The target is molybdenum cofactor guanylyltransferase from Rhizobium rosettiformans.

Target sequence: MAETKPFPAVILAGGLSRRMGSDKAMIPFGRGTLAEHIAERLAPKVASVSLNAPLDHPLAGRLPLLPDPIPDRPGPLAGVLAALLAAKDMPDRPTHVLTTACDTPFLPSELVGKLTSVAAENTVIMAASAGRGHPVTALWPVTVAEDLGAWLDDPDHRRVFEFIARHPAKMVEFAPLDGPFGPVDPFFNINTPEDLAVAQAVLDKGDL

Starting minibinder sequence: RIKIENAEDRKEVVISLVLLKDRIIRKFGDEDPRVKEMKARADRLAKSKSPEDNKEIEEALEEAFELFEELEEERARQ

Backbone model:
């Protein structure tokens, strides 16, 4: 069996270029940081993994870094644009690029396969669970890059769903994962110290 | 049913409560007053370090399971 040529992937580190605040990418998790843990889960399924972050980010030298092309924009869309522009410049000319959040430690093993299986021309494919979309975890057609660049000329255009709504889109539903303390949403995200403690306990049991 | 007898039991029950809260909110949203009350209680109990709260933690998890079943039945009738 020949494997399909995989798409590049970019982990979005909160969407803020140089703003100070909680940096979830740096949270100790697994064998390193949360961002490195997520990169490790993606790596077998994608052509490359980069972290959307400034070039002086502490993970320089540990993960490839991909800075925002537009400085000082809040929200994740600047990082998506960075991912799209980088993909356009690749010699393999991938048709899509995968993004994901840096705070979802339990991404399902089938994430890339399921999103790729429904990849379509000019179509954004986003992950969903429990009937709700997770728009920063998505396979983006490179063809939206020009529209996104223009869209971000307005500093109020920050919401990911608003941009996606301008294009053909599909959602792919993912089921709860069987975890050691009960079912876990695959897009469980770490927002509080309590969420981190839960994620650590799940990781320590080793079943996800 | 659910009984906390030591610190490790408490930790596991709190983890289960946080995970079930997350599932309820993702599946049903957080606008239902029963969900809001469950969330507020779970969030407070997840931060508790007092053994005096152990019985309330047990009750919160049981009530969250009951709420989940109620909400699923309501959705199935629609």
């Amino acid at each position: 069996m020949a494997e399909t040529k995989p798409f590049p992937a970019v982990i979005l580190a909160g969407g803020l270029s140089r703003r100070m605040g909680s940096d979830k990418a740096m949270i100790p998790f697994g064998r390193g940081t949360l961002a490195e843990h997520i990169a490790e889960r993606l790596a077998p399924k994608v052509a490359s993994v980069s972290l959307n972050a400034p070039l002086d980010h502490p993970l320089a030298g540990r993960l490839p870094l991909l800075p925002d092309p537009i400085p000082d924009r809040p929200g994740p869309l600047a990082g998506v644009l960075a991912a799209l522009l980088a993909a356009k410049d690749m010699p393999d000319r991938p048709t899509h690029v995968l993004t994901t959040a840096c705070d979802t430690p339990f991404l399902p093993s089938e994430l890339v396969g399921k999103l790729t299986s429904v990849a379509a021309e000019n179509t954004v494919i986003m992950a969903a669970s429990a009937g709700r979309g997770h728009p920063v975890t998505a396979l983006w057609p490179v063809t939206v890059a020009e529209d996104l660049g223009a869209w971000l000329d307005d500093p109020d255009h920050r919401r990911v769903f608003e941009f996606i709504a301008r294009h053909p889109a599909k959602m792919v539903e993912f089921a709860p994962l069987d975890g050691p303390f009960g079912p876990v949403d695959p897009f469980f995200n770490i927002n509080t110290p309590e969420d981190l403690a839960v994620a650590q306990a799940v990781l320590d049991k080793g079943d996800l | 049913r659910i009984k906390i007898e030591n610190a490790e039991d408490r930790k596991e029950v709190v983890i289960s409560l946080v995970l079930l809260k997350d599932r309820i909110i993702r599946k049903f949203g957080d606008e239902d007053p029963r969900v809001k009350e469950m969330k507020a209680r779970a969030d407070r109990l997840a931060k508790s370090k007092s053994p005096e709260d152990n019985k309330e933690i047990e009750e919160a998890l049981e009530e969250a399971f009951e709420l989940f079943e109620e909400l699923e039945e309501e959705r199935a009738r629609q």

Every structure and every effect on binding described here comes from computation, not experiment.

## Trial 1: A46V

Binder residue A46, in helix 2, rests against the target's E194. The A46V change is predicted to help binding, and the variant becomes the current lead. V46 has the same partner, so the gain may come from a larger side chain fitting more closely against the glutamate's carbon stem.

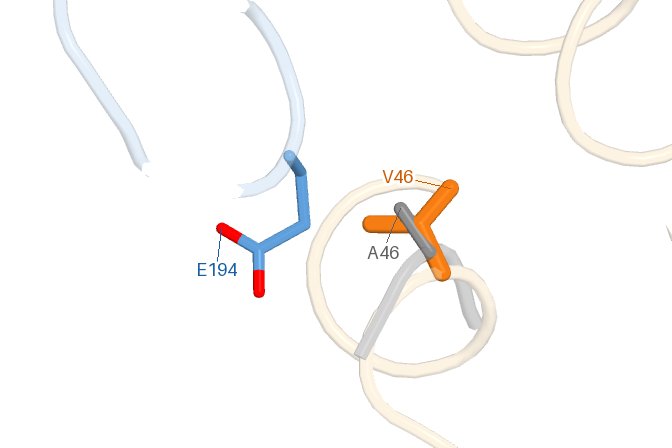
A46V beside target E194, with the old side chain gray, the new one orange and the target's residues blue. Only one of the repeated predictions is pictured each time, with dashes for its possible hydrogen bonds; only those that persist from model to model count as bonds in the text.

## Trial 2: I15F

I15, in binder helix 1, sits among the target's nonpolar F181, V198 and A201. The I15F variant is predicted to bind far less strongly than the current lead. It has no reliable bound position, so its contacts are unknown. Phenylalanine is also hydrophobic, but its rigid ring is probably too bulky for this space.

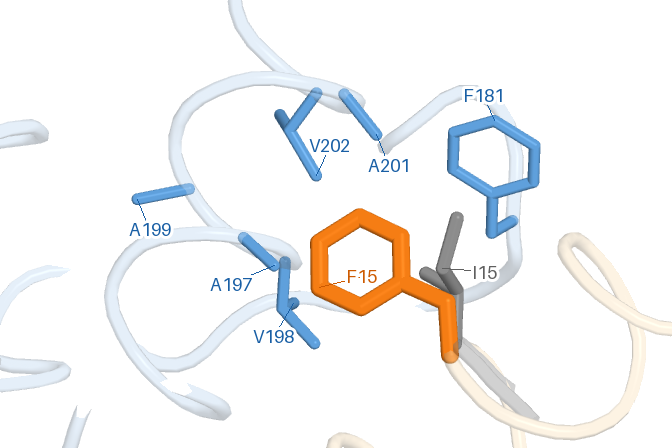
I15F overlaid on the earlier pose, with target F181, V198, A201 and their neighbors.

## Trial 3: I15A and V46L

These mutations shorten binder I15, which touches target F181, V198 and A201, and lengthen binder V46, which touches target E194. As I read the prediction, the pair is a large loss for binding. The binder cannot be placed with confidence. Lost packing at position 15 is a plausible cause, but this trial cannot separate the two mutations.

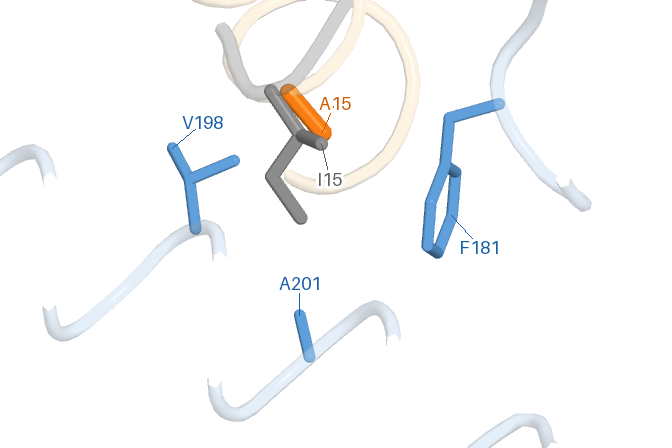
I15A overlaid on the earlier pose, with target F181, V198 and A201.

## Trial 4: E12A

E12, in binder helix 1, lies against the target's F181. The E12A change is predicted to hurt binding badly, and no dependable complex emerges. Although glutamate is charged at its tip, its carbon stem can cover an aromatic ring, and alanine may be too short to do so.

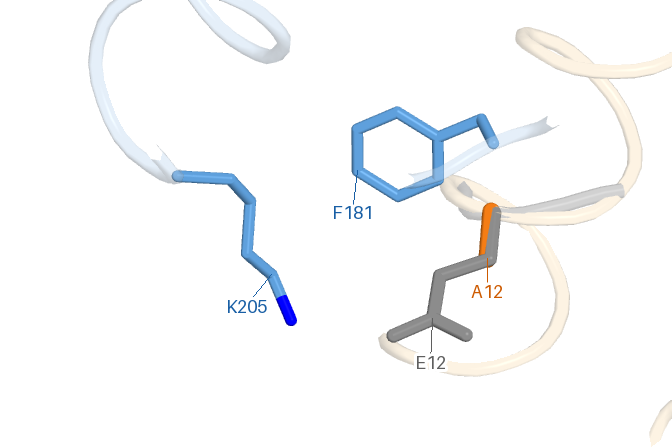
E12A overlaid on the earlier pose, with target F181 and K205.

## Trial 5: K27L

K27, farther along binder helix 1, only grazes the target's A130. The K27L variant is expected to bind more strongly than the current lead, and the mutation is carried forward with A46V. L27 settles against A130, whose methyl group probably suits a hydrophobic neighbor better than a flexible, charged one.

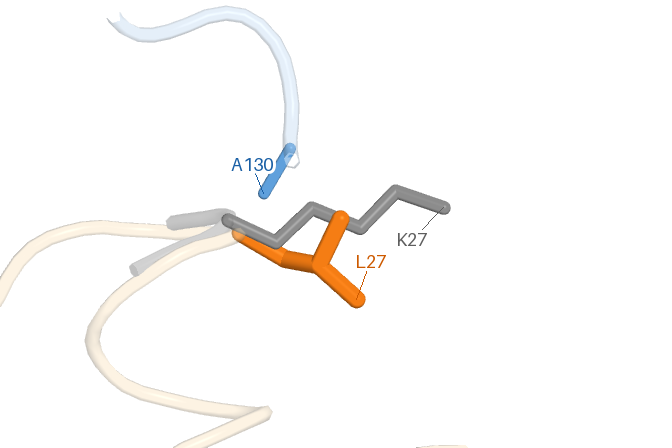
K27L beside target A130.

## Trial 6: I15A

Alanine replaces binder I15 on its own, trimming the side chain that meets target F181, V198 and A201. I read I15A as a large predicted loss for binding. The bound arrangement is uncertain, but removing three carbons likely leaves this hydrophobic patch poorly covered. I15A could therefore account for trial 3, leaving the effect of V46L unknown.

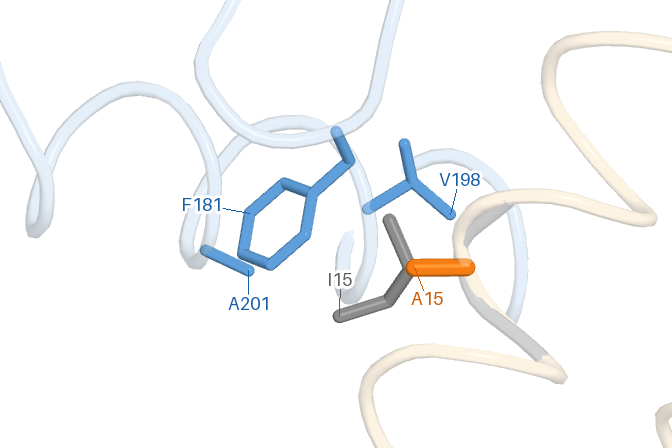
I15A overlaid on the earlier pose, near target F181, V198 and A201.

## Trial 7: R23P

R23, within binder helix 1, leans on the target's P183. The R23P change is predicted to hurt binding severely, leaving no trustworthy placement. Proline lacks both arginine's reach and the backbone NH needed for helical hydrogen bonding, so either lost contact or a distorted helix could be responsible.

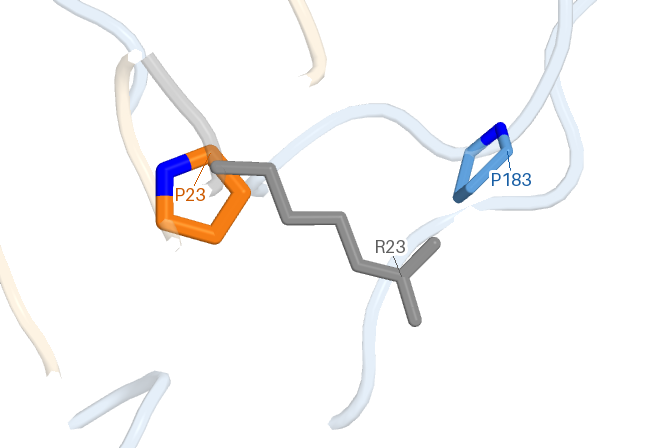
R23P beside target P183.

## Trial 8: R23S

Small, polar serine now replaces binder R23 opposite target P183. The R23S variant is computed to bind much less strongly than the current lead. S23 makes no consistent contact with the target. Since serine keeps its backbone NH, the simplest explanation covering both mutations is that this position needs enough length to reach P183.

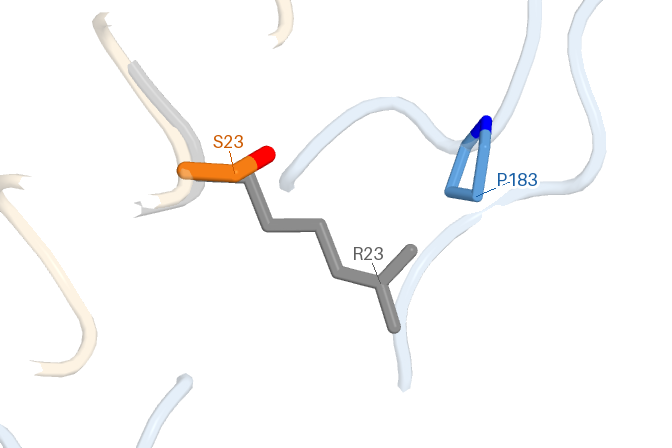
R23S beside target P183.

## Trial 9: S16K

S16, in binder helix 1, hydrogen-bonds to the backbone of target F181 in the starting design, but hardly meets that residue in the current lead. The way I see it, S16K is a predicted gain for binding, and it joins the current lead. K16 lies against F181, probably using its long carbon stem to cover surface that serine cannot.

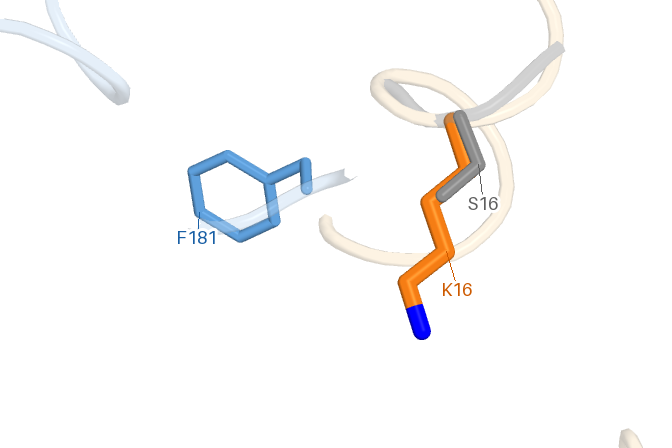
S16K beside target F181.

## Trial 10: I15V

Valine removes one carbon from binder I15, which contacts target F181, V198 and A201. The I15V change is predicted to be neutral for binding, so isoleucine stays. V15 loses A201 but keeps F181 and V198, suggesting that a smaller branched side chain still fills enough of the space.

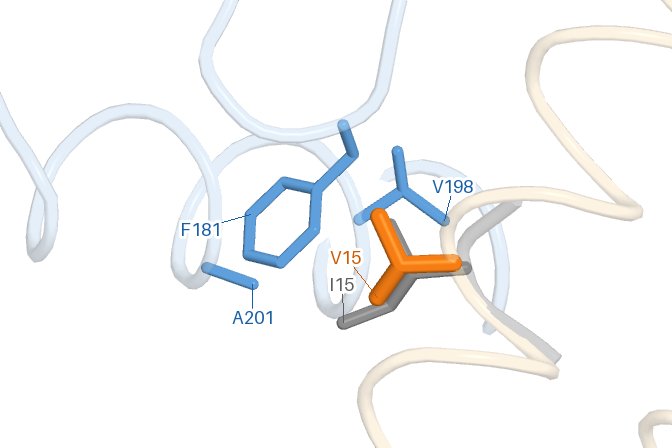
I15V with target F181, V198 and A201.

## Trial 11: I15A with K16 present

Binder I15, still against target F181, V198 and A201, becomes alanine in a design that now carries S16K. The variant is predicted to bind less strongly than the current lead and is set aside. A15 keeps F181 and V198 but loses A201, while binder V18 gains contact with target F188.

Valine also loses A201, without penalty, so alanine's cost probably reflects thinner packing overall. The loss is milder than in trial 6, perhaps because K16 helps hold the helix in place.

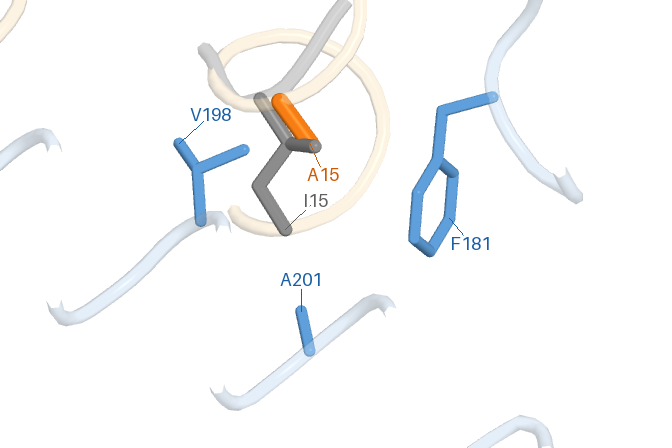
I15A with target F181, V198 and A201.

## Trial 12: K11L and I15A

Binder K11 has no stable contact with the target, while I15, one helical turn away, touches target F181, V198 and A201. As I read the prediction, K11L with I15A is a gain for binding, and both mutations enter the current lead. L11 reaches A201, A15 retains F181 and V198, and binder V18 again picks up target F188.

Only K11L separates this variant from the previous one, so it earns the credit, probably by covering A201 with a new hydrophobic side chain. Whether L11 would do as well beside I15 is untested.

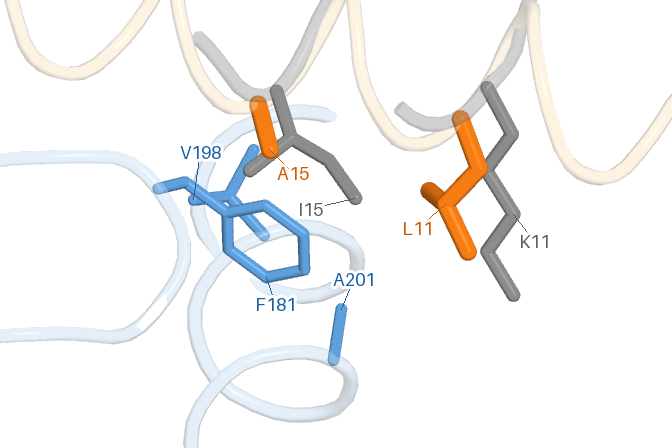
K11L and I15A with target F181, V198 and A201.

## Trial 13: R26E

R26, in binder helix 1, lies against target D185 and forms a salt bridge with it. It also hydrogen-bonds to the target's N189 and F187 backbone, and makes a backbone hydrogen bond to target R132. The R26E change is predicted to hurt binding greatly, and no convincing bound structure results. Glutamate likely repels D185, and its side chain cannot donate the hydrogen bonds that arginine does.

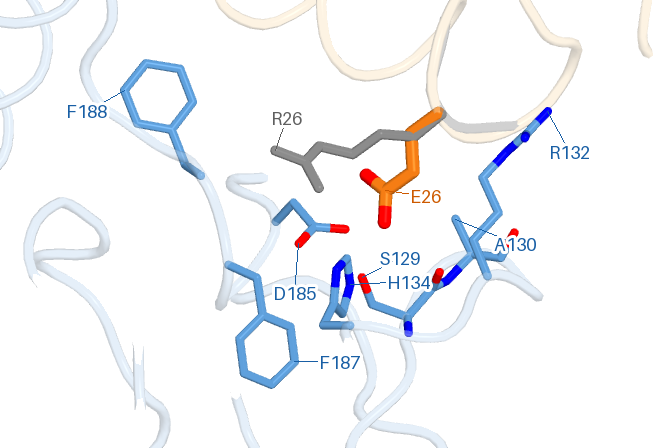
R26E overlaid on the earlier pose, with target residues including R132, D185 and F187.

## Trial 14: K47Q

K47, in binder helix 2, only brushes target E194 in the current lead. The K47Q variant is expected to bind about as strongly, and is not kept. Q47 makes equally marginal contact, suggesting that the positive charge contributes little despite the nearby glutamate.

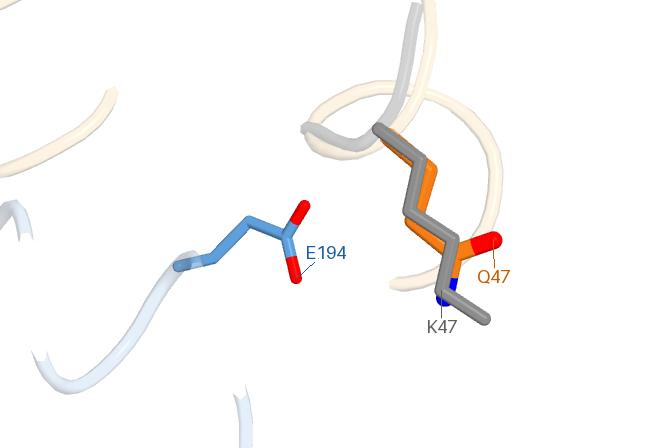
K47Q beside target E194.

## Trial 15: E12V

Nonpolar valine replaces binder E12 against target F181. The way I see it, E12V is a non-event for predicted binding, and E12 stays. V12 preserves the F181 contact, so bulk may matter more here than charge. That fits the loss with E12A, although alanine was tried in an earlier design.

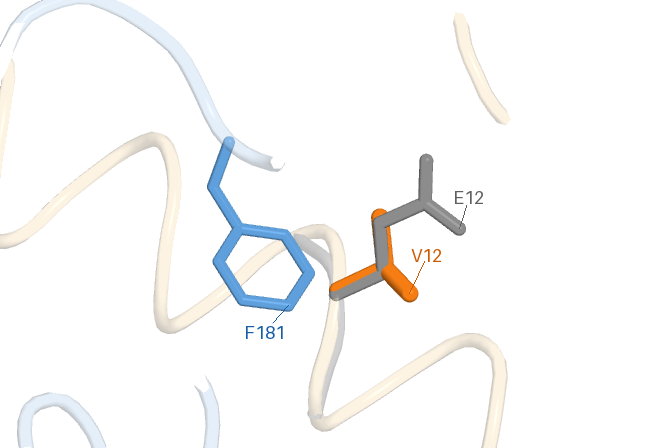
E12V beside target F181.

## Trial 16: I25V

I25, in binder helix 1, makes glancing contact with the target's R132. The I25V change is computed to be neutral for binding and is not adopted. V25 is just as peripheral, so the missing carbon probably has little role at the interface.

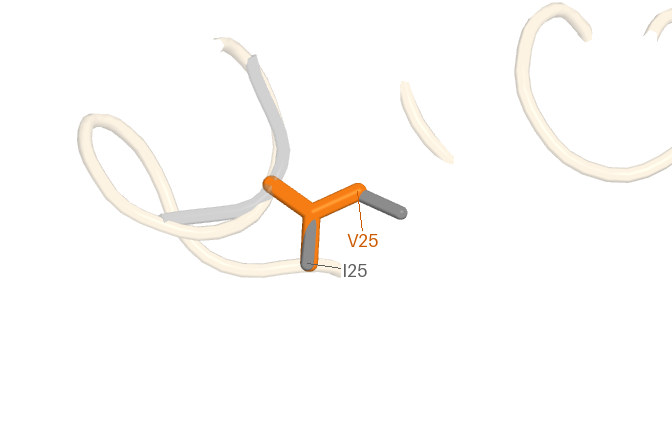
I25V, with no target residue close enough to be drawn.

## What this target wants

The best design comes from trial 12 and carries K11L, I15A, S16K, K27L and A46V. It is predicted to bind far better than the starting design, with a confidently modelled interface.

Final sequence: RIKIENAEDRLEVVAKLVLLKDRIIRLFGDEDPRVKEMKARADRLVKSKSPEDNKEIEEALEEAFELFEELEEERARQ

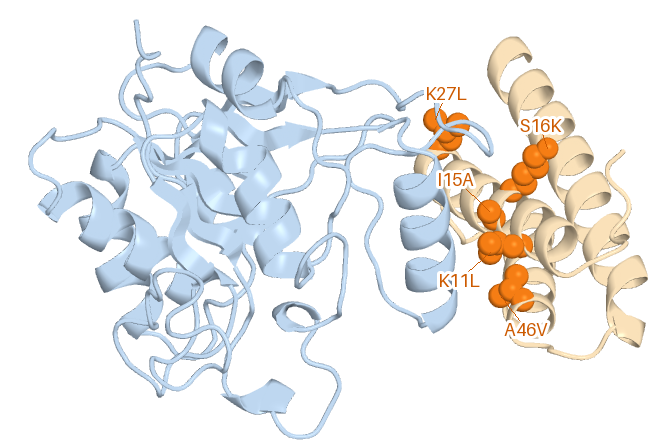
The final complex, with the target pale blue, the binder pale orange and side chains that differ from the start as orange spheres.

The predictions favor a helix that covers the target's hydrophobic surface. Binder L19 meets target F181, V184, F188 and V198, with binder V18 and D22 also on F188, though none of these binder positions was varied. Leucine at binder position 11 covers target A201, while positions 12 and 16 favor enough carbon to lie against target F181, even with a charged tip. Position 15 accepts isoleucine or valine, and alanine's cost is outweighed when L11 is present.

Farther along the binder, the predictions favor arginine at 26 for the polar network around target D185, a long side chain at 23 for target P183, and leucine at 27 for target A130. In helix 2, valine at 46 is preferred to alanine against target E194. Peripheral positions 25 and 47 tolerate the modest changes tried.

The predictions argue against a bulky ring at binder position 15, alanine at 12 or 15 without added packing nearby, proline or serine at 23, and a negative charge at 26.